Interviewer: The target is a bacterial metallo-beta-lactamase domain-containing protein.

Target sequence: MKVEHHCVGQVATNCYFMINEETKEALVIDPGDSAQMLAEKLNQKGWKPQAVLLTHGHFDHAMAAKELAEMFGIEIYAHEREKDTLEDPRKNVSIMVGNKDNYRADVYVKDGEVLELAGMEVKVLHTPGHTEGGCCYYLEKEKILFSGDTLFCQSVGRTDFPGGSMSKIVRSIKEKLMALPDEVKVYPGHMGMTTIGSERVRNPYL

Starting minibinder sequence: SLAGFMEDNRRQEAKAKELKAAGRYEELYALLKERAKKNPWLQKFFDRFKKVYPELPLEEKAYFTHLFVFKFGVRIYLQQ

A model of the two together, with the target as the first chain:
């Protein structure tokens, strides 16, 4: 199993490929920009994308999802509570960059749901606070968490966008993420990776 | 320098927050326009924003452009 990182777009969003090296099947997390470049990379490596997983519906995470999914004939997943954020330019904050974007997912998932994709089990953790329907994707066997904009290295997601709440984001992290094993690697939507164990000890917001 | 940019950004954002809390949206929007004049990239996005949302109320204009200027612009600066 392999994680490949692609920093995309004008706000340096981390798009991740979660790759099953045995089958060459892949999951694409938060393709926020550069659908053509991402598709070229996938094709060059012979990786077969099976789904797009959105941690939340902000434009910098979702903008390339439709185009990429259409290129590969795959579905876009998001948490059920993120539907309004995806569809509303004020909530997805595409308005902030002068756009009127409407996004969508094809499959809306629930908190605690375990998805079987690309030969991997992906657990959905609803973590409201950055947005109302933000979620993390947890791969227990691989000890990997895609945290989107909920947990960062020594920081947490900002809560001053529509639907944001500092009390909710801290509660989400303490209740959902700090319950995970220390060795779980955290791949955030921006900046560098960290671990659950490191953030339990060092994160100033916890 | 990065440290100088971040300090100026924090100071300007603090002033923007005070104006927003006081409901002084004309002054807030004027502050944001002045900051954009110093950066052609920010000015380009301001121009697009005005074309796409010509009838947005001043409060919403000020709110979303302030997020753009102080948070989005910081990420762009850090990429340079």
């Amino acid at each position: 199993m392999k994680v490949e990182h692609h920093c995309v777009g004008q706000v340096a969003t981390n798009c991740y490929f979660m790759i099953n090296e045995e089958t060459k099947e892949a999951l694409v997390i938060d393709p926020g920009d550069s659908a053509q470049m991402l598709a070229e990379k996938l094709n060059q490596k012979g990786w077969k994308p099976q789904a797009v997983l959105l941690t939340h519906g902000h434009f910098d995470h979702a903008m390339a999802a439709k185009e990429l999914a259409e290129m590969f004939g795959i579905e876009i997943y998001a948490h059920e509570r993120e539907k309004d954020t995806l569809e509303d330019p004020r909530k997805n904050v595409s308005i902030m960059v002068g756009n009127k974007d409407n996004y969508r997912a094809d499959v809306y998932v629930k908190d605690g749901e375990v998805l079987e994709l690309a030969g991997m089990e992906v657990k959905v953790l609803h973590t409201p606070g950055h947005t109302e329907g933000g979620c993390c994707y947890y791969l227990e066997k691989e000890k990997i968490l895609f945290s989107g904009d909920t947990l960062f290295c020594q920081s947490v997601g900002r809560t001053d966008f529509p639907g944001g709440s500092m009390s909710k984001i801290v509660r989400s992290i303490k209740e959902k993420l700090m319950a995970l094993p220390d060795e779980v690697k955290v791949y955030p939507g921006h900046m560098g990776m960290t671990t659950i164990g490191s953030e339990r000890v060092r994160n100033p917001y916890l | 320098s990065l440290a100088g940019f971040m300090e100026d950004n924090r100071r300007q954002e603090a002033k923007a927050k005070e104006l927003k809390a006081a409901g002084r949206y004309e002054e807030l929007y004027a502050l944001l326009k002045e900051r954009a004049k110093k950066n052609p990239w920010l000015q380009k996005f301001f121009d697009r924003f005005k074309k796409v949302y010509p009838e947005l109320p001043l409060e919403e204009k000020a709110y979303f452009t302030h997020l753009f200027v102080f948070k989005f612009g910081v990420r762009i600066y850090l990429q340079q």

Every structure and binding outcome here is computed rather than measured. What does the binder mutation K71A do?

Designer: Predicted binding is far stronger. K71, on the binder's fourth helix, holds its positive charge close to the target's R158. Alanine still touches R158 and also reaches the target's F161, while binder F64 and F72 gain contact with target M96 and F161, respectively. Relief of charge repulsion is the likely reason. This variant becomes the running best.

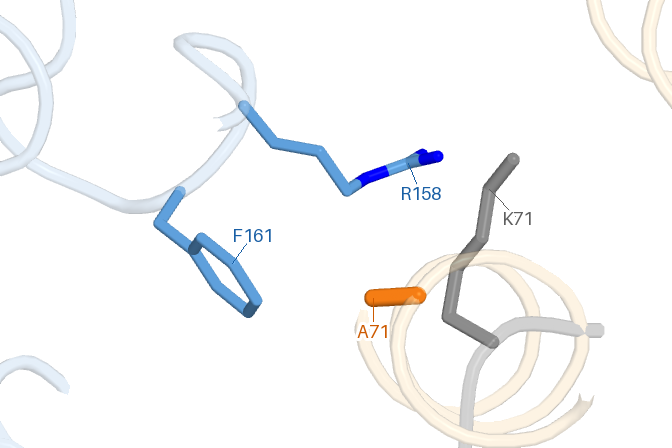
K71A beside target R158 and F161, with the old side chain gray, the new one orange and target residues blue. Throughout, dashed lines are the polar contacts of just the one model drawn; the discussion ignores those that don't recur across predictions.

Interviewer: How does L67P fare on that background?

Designer: It underperforms in silico and is not kept. L67, also on helix 4, rests against the target's M96, D160 and F161, and proline loses M96. Despite some new contacts nearby, binder Y63 loses its hydrogen bond to the target's D160 backbone, and binder F72 parts from M96 and F161. Proline cannot donate a backbone hydrogen bond, so it probably distorts the helix.

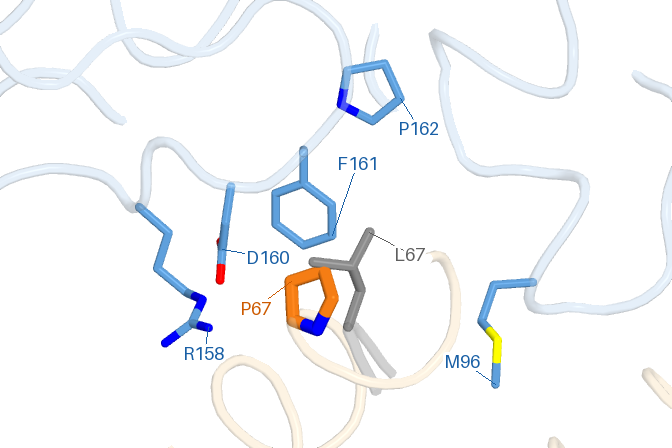
L67P with target M96, R158, D160, F161 and P162.

Interviewer: What about E13L, on the binder's first helix?

Designer: Predicted binding is far weaker, so E13 stays. The glutamate forms a salt bridge with the target's R158, although it also lies near the negative D160. With leucine, the binder cannot be placed reliably on the target. A polar residue may suit this charged patch better than a hydrophobic one, but without a dependable structure the cause is uncertain.

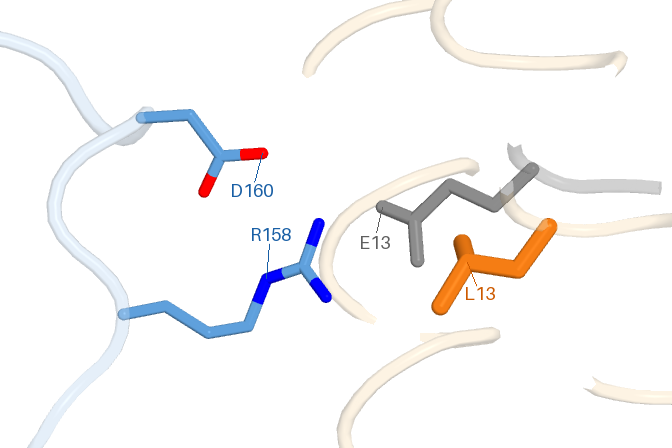
E13L superimposed on the earlier design's pose, with target R158 and D160.

Interviewer: And F68M, back on helix 4?

Designer: This variant outperforms the running best in silico. F68 lies against M96 and V97 on a target helix. Methionine keeps only M96, and binder Q79 gains a hydrogen bond to the backbone of target G9. A flexible hydrophobic chain may fit here more easily than a rigid ring, though the contacts do not settle that. The running best now carries K71A+F68M.

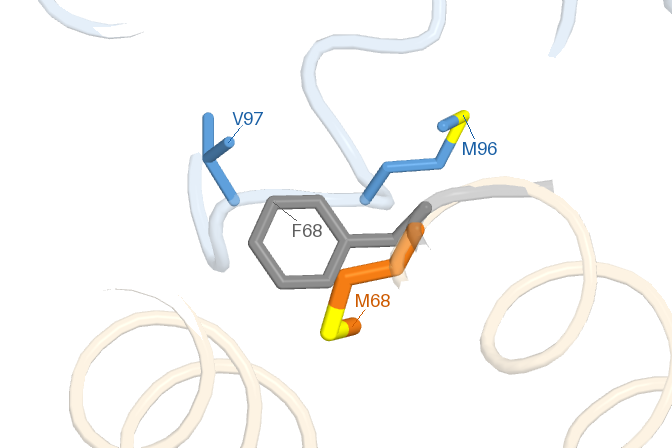
F68M next to target M96 and V97.

Interviewer: What happens with Y63L?

Designer: It weakens predicted binding. From helix 4, Y63 hydrogen-bonds to the backbone of the target's D160 and leans on P162 in the same loop. Leucine is shorter, has no hydroxyl and makes no lasting contact with the target, which probably explains the loss. Tyrosine is retained.

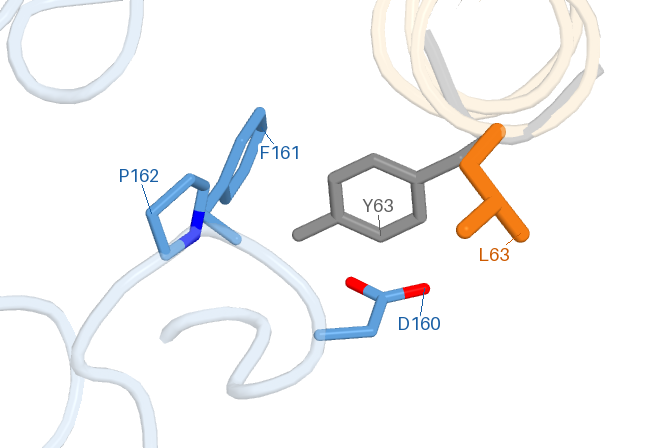
Y63L with target D160, F161 and P162.

Interviewer: How does Y53L+Y63M compare?

Designer: The pair underperforms by a wide margin in silico. Y53, in a binder loop, sits against the target's I95, N99 and K100 and hydrogen-bonds to the N99 backbone. Neither L53 nor M63 keeps a consistent hold on the target. Nearby contacts shift too: binder R48 trades target N99 for Q10, and binder E55 pairs with target K100. Both tyrosines plausibly matter, but their shares of the loss cannot be separated. Neither mutation is kept.

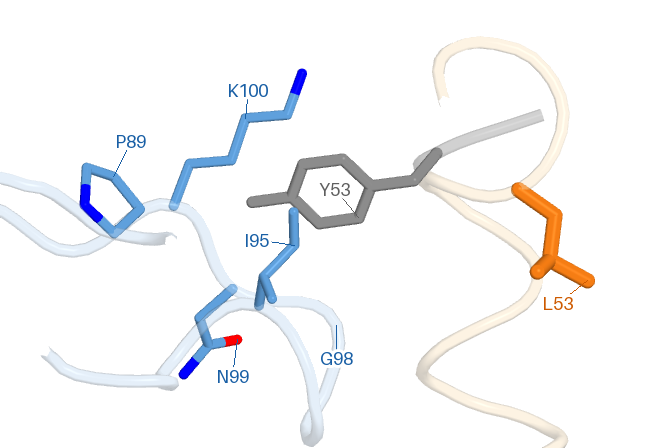
Y53L among target P89, I95, G98, N99 and K100.

Interviewer: What does R48Y do on the binder's third helix?

Designer: Predicted binding is weaker than for the running best. R48 donates a hydrogen bond to the target's N99, whereas tyrosine only grazes the target's V97 and G98. The ring seems to offer little in exchange for that bond, and the variant is set aside.

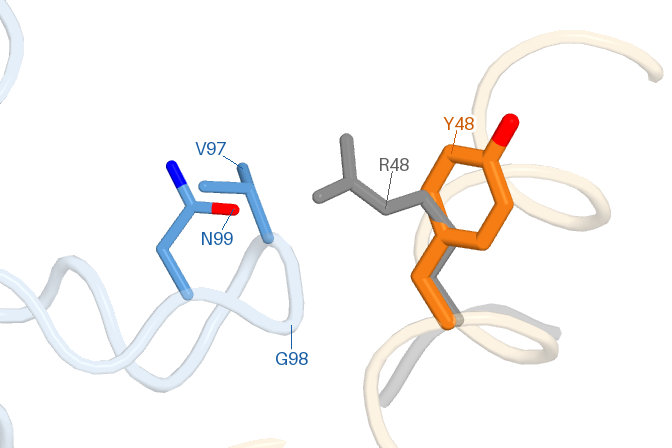
R48Y beside target V97, G98 and N99.

Interviewer: Returning to binder position 71, what about A71D?

Designer: Predicted binding is essentially unchanged. Aspartate touches the target's R158 and F161 as alanine does, with no salt bridge appearing, and binder I76 loses contact with target V11. This suggests that the earlier gain comes from removing the long, positive lysine, and that an opposite charge adds little. A71 stays.

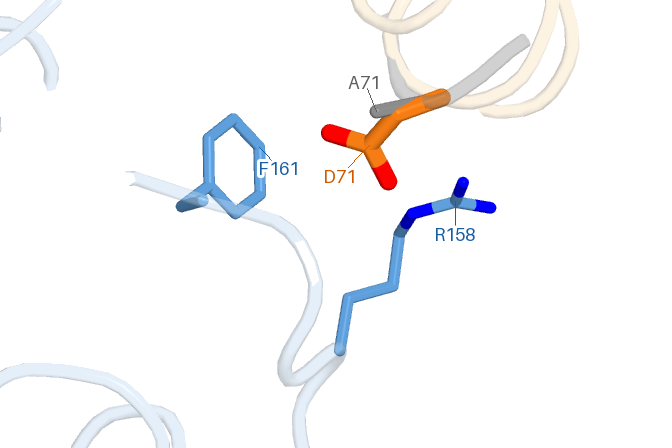
A71D with target R158 and F161.

Interviewer: And F45R+Y53W?

Designer: In silico, it underperforms badly. F45, on helix 3, normally covers the target's Q10 and V97, while Y53 holds the target's I95, N99 and K100. The variant has no trustworthy bound arrangement. Arginine puts charge at a largely hydrophobic contact, and tryptophan adds bulk while removing the tyrosine hydroxyl. Either or both could be responsible, and neither is carried forward.

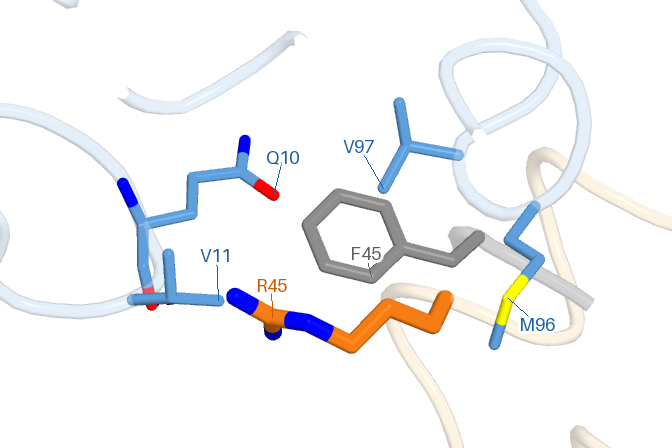
F45R with target Q10, V11, M96 and V97.

Interviewer: What is the result for E60T?

Designer: It performs about level with the running best in silico. Binder E60, on helix 4, forms a salt bridge with the target's R90, which threonine hardly reaches. Binder A71 and I76 also lose touch with target F161 and V11, respectively. The salt bridge appears dispensable, but with no gain the running best keeps E60.

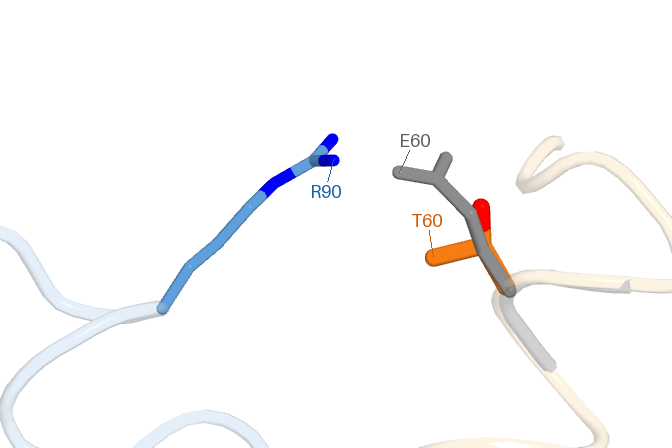
E60T beside target R90.

Interviewer: How about L67H?

Designer: There is little change in predicted binding, so L67 remains. Histidine preserves leucine's contacts with the target's M96, D160 and F161 and adds a hydrogen bond to the D160 backbone. Meanwhile, binder E13 loses both its salt bridge to target R158 and its unfavorable closeness to D160, and binder V52 leaves target G98. Gains and losses may cancel. It also suggests that the lost salt bridge alone does not explain E13L.

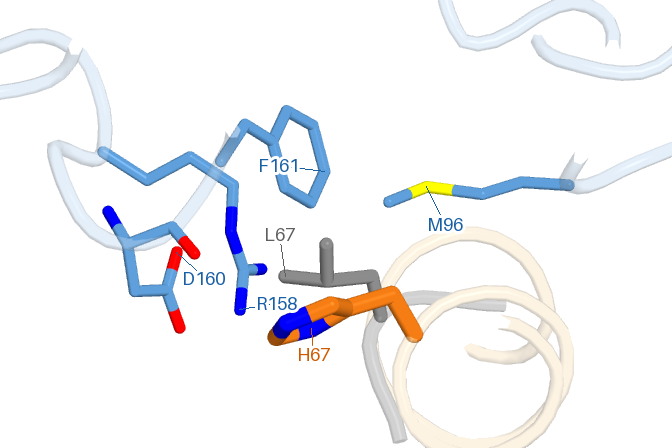
L67H with target M96, R158, D160 and F161.

Interviewer: What does E60K give?

Designer: Much weaker predicted binding. Lysine replaces the salt bridge partner of the target's R90 with another positive charge, and no reliable placement of the binder emerges. Since threonine is tolerated here, repulsion is a likelier cause than the missing bridge. The running best is unchanged.

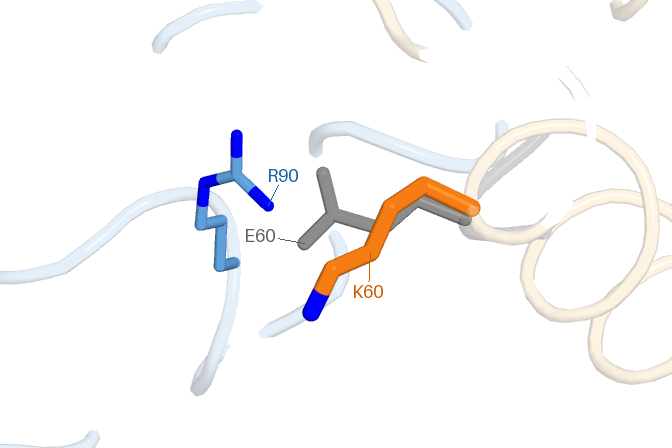
E60K superimposed on the earlier design's pose, with target R90.

Interviewer: How does L67E+F72W fare, with both mutations on helix 4?

Designer: It underperforms heavily in silico and is dropped. W72 meets the same target residues as F72, namely V11, F59 and M96. E67 keeps target M96 and F161 and forms a salt bridge with R158, but brings negative charge close to D160. Binder E13 and A71 both lose R158. Repulsion from D160 or crowding by the larger ring could be at work, and this variant cannot distinguish them.

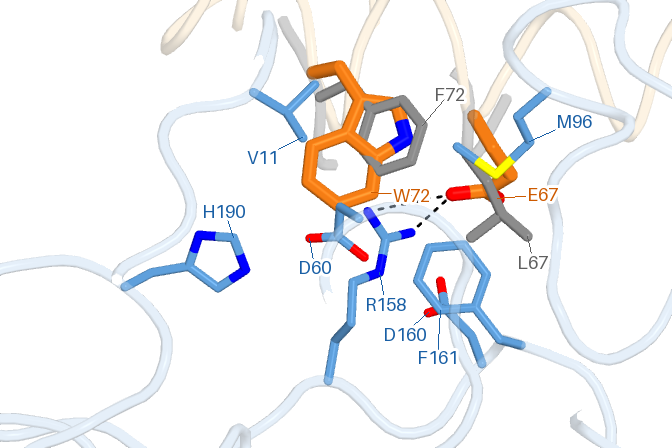
L67E+F72W with target V11, D60, M96, R158, D160, F161 and H190.

Interviewer: And F64L, on the same helix?

Designer: Leucine makes predicted binding weaker. F64 spans the target's R90, I95 and M96. The smaller side chain keeps I95 and M96 but no longer reaches R90, and binder Y63 slips off target P162. The breadth of the aromatic ring seems to matter beyond its hydrophobicity, and F64 stays.

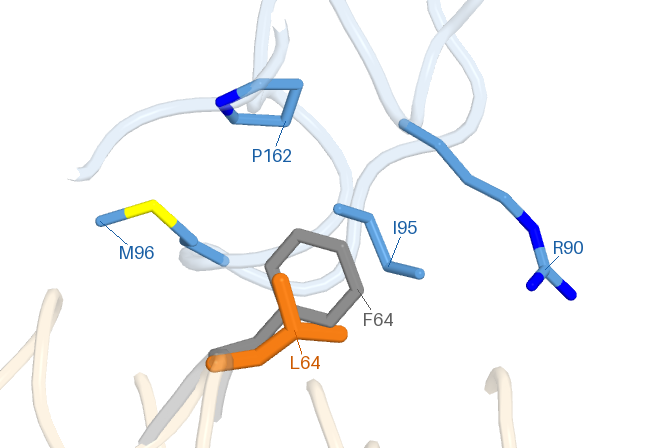
F64L with target R90, I95, M96 and P162.

Interviewer: What about E60Q?

Designer: Predicted binding holds about steady. Glutamine replaces the salt bridge to the target's R90 with a hydrogen bond. Together with the threonine and lysine variants, this suggests that the position accepts neutral polar residues but not a positive one. E60 remains in the running best.

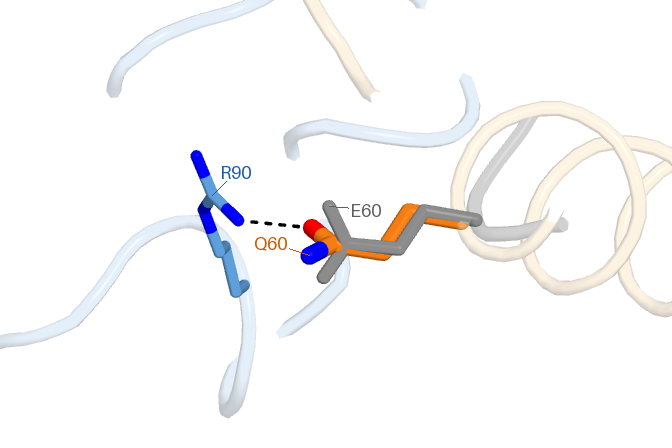
E60Q next to target R90.

Interviewer: Further along helix 4, what does R75T do?

Designer: It roughly matches the running best in silico and is not adopted. In the running best, R75 lies against the target's V11 and H190, hydrogen-bonds to H190 and forms a salt bridge with the target's D60. Threonine simply touches target V11 and A12. Arginine's polar bonds may bring little net benefit, perhaps because pulling a charged group away from water is costly.

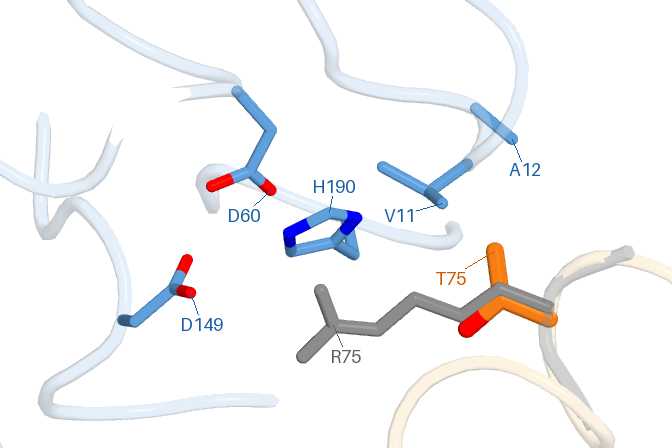
R75T with target V11, A12, D60, D149 and H190.

Interviewer: How does R48V compare?

Designer: Predicted binding is far weaker, and the mutation is rejected. Valine gives up the hydrogen bond to the target's N99 and sits against G98 instead. Binder A71 and I76 also lose target F161 and V11, though the same losses accompany E60T without harm. The contacts do not explain why valine costs more than tyrosine. Its branching near the backbone may suit helix 3 poorly.

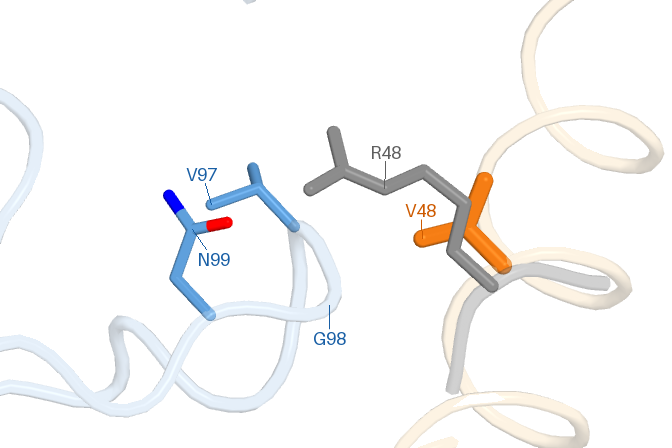
R48V beside target V97, G98 and N99.

Interviewer: And R48D+R75L?

Designer: This pair outperforms the running best in silico and takes its place. D48 loses the hydrogen bond to target N99 and only brushes V97 and G98. L75 gives up arginine's polar bonds but stays against the target's V11 and H190. Binder F45 gains target V11, while binder Q79 loses its bond to target G9. Leucine may supply the useful packing without the cost of burying a charge, but neither mutation appears alone, so neither can take the credit. The bond from position 48 to N99 is evidently not essential in this combination.

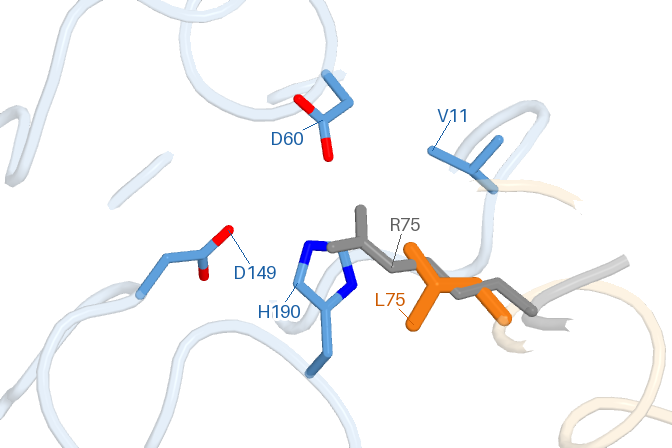
R75L with target V11, D60, D149 and H190.

Interviewer: Which design ranks highest overall?

Designer: The one carrying R48D+F68M+K71A+R75L. Its predicted binding is far stronger than that of the starting design, and its interface is modelled with confidence.

Final sequence: SLAGFMEDNRRQEAKAKELKAAGRYEELYALLKERAKKNPWLQKFFDDFKKVYPELPLEEKAYFTHLMVFAFGVLIYLQQ

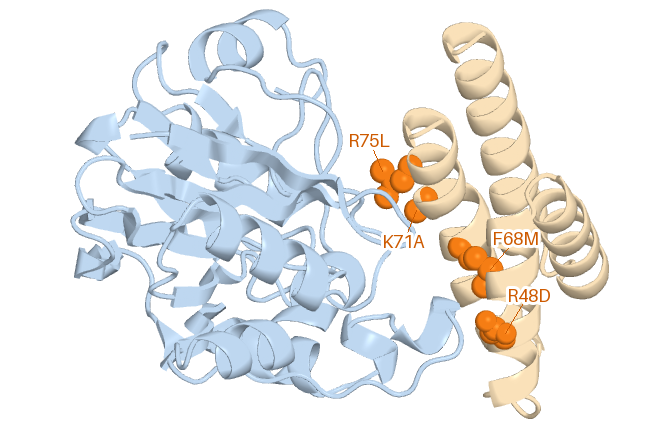
The whole final complex, with the target pale blue, the binder pale orange and the side chains that differ from the start as orange spheres.

Interviewer: What does this target want from a binder?

Designer: The predictions favor a broad hydrophobic face over the target's I95, M96 and V97, extending to V11 and F59. Binder F45, F49, F64, M68 and F72 supply it, with phenylalanine preferred to leucine at 64 and methionine to phenylalanine at 68. They also favor tyrosines at binder positions 53 and 63, which combine packing with hydrogen bonds to the target backbone at N99 and D160, though only 63 is changed on its own.

Facing the target loop from R158 to P162, the favored binder residues are alanine or aspartate at 71, leucine or histidine at 67, and glutamate over leucine at 13. Binder position 60 can be acidic or neutral and polar. Position 75 needs no charge, and leucine there is favored together with aspartate at 48.

The predictions disfavor lysine facing the target's R90 or R158, proline at binder position 67 within helix 4, valine or tyrosine at 48, and trading the interface tyrosines for side chains that cannot bond to the target's backbone.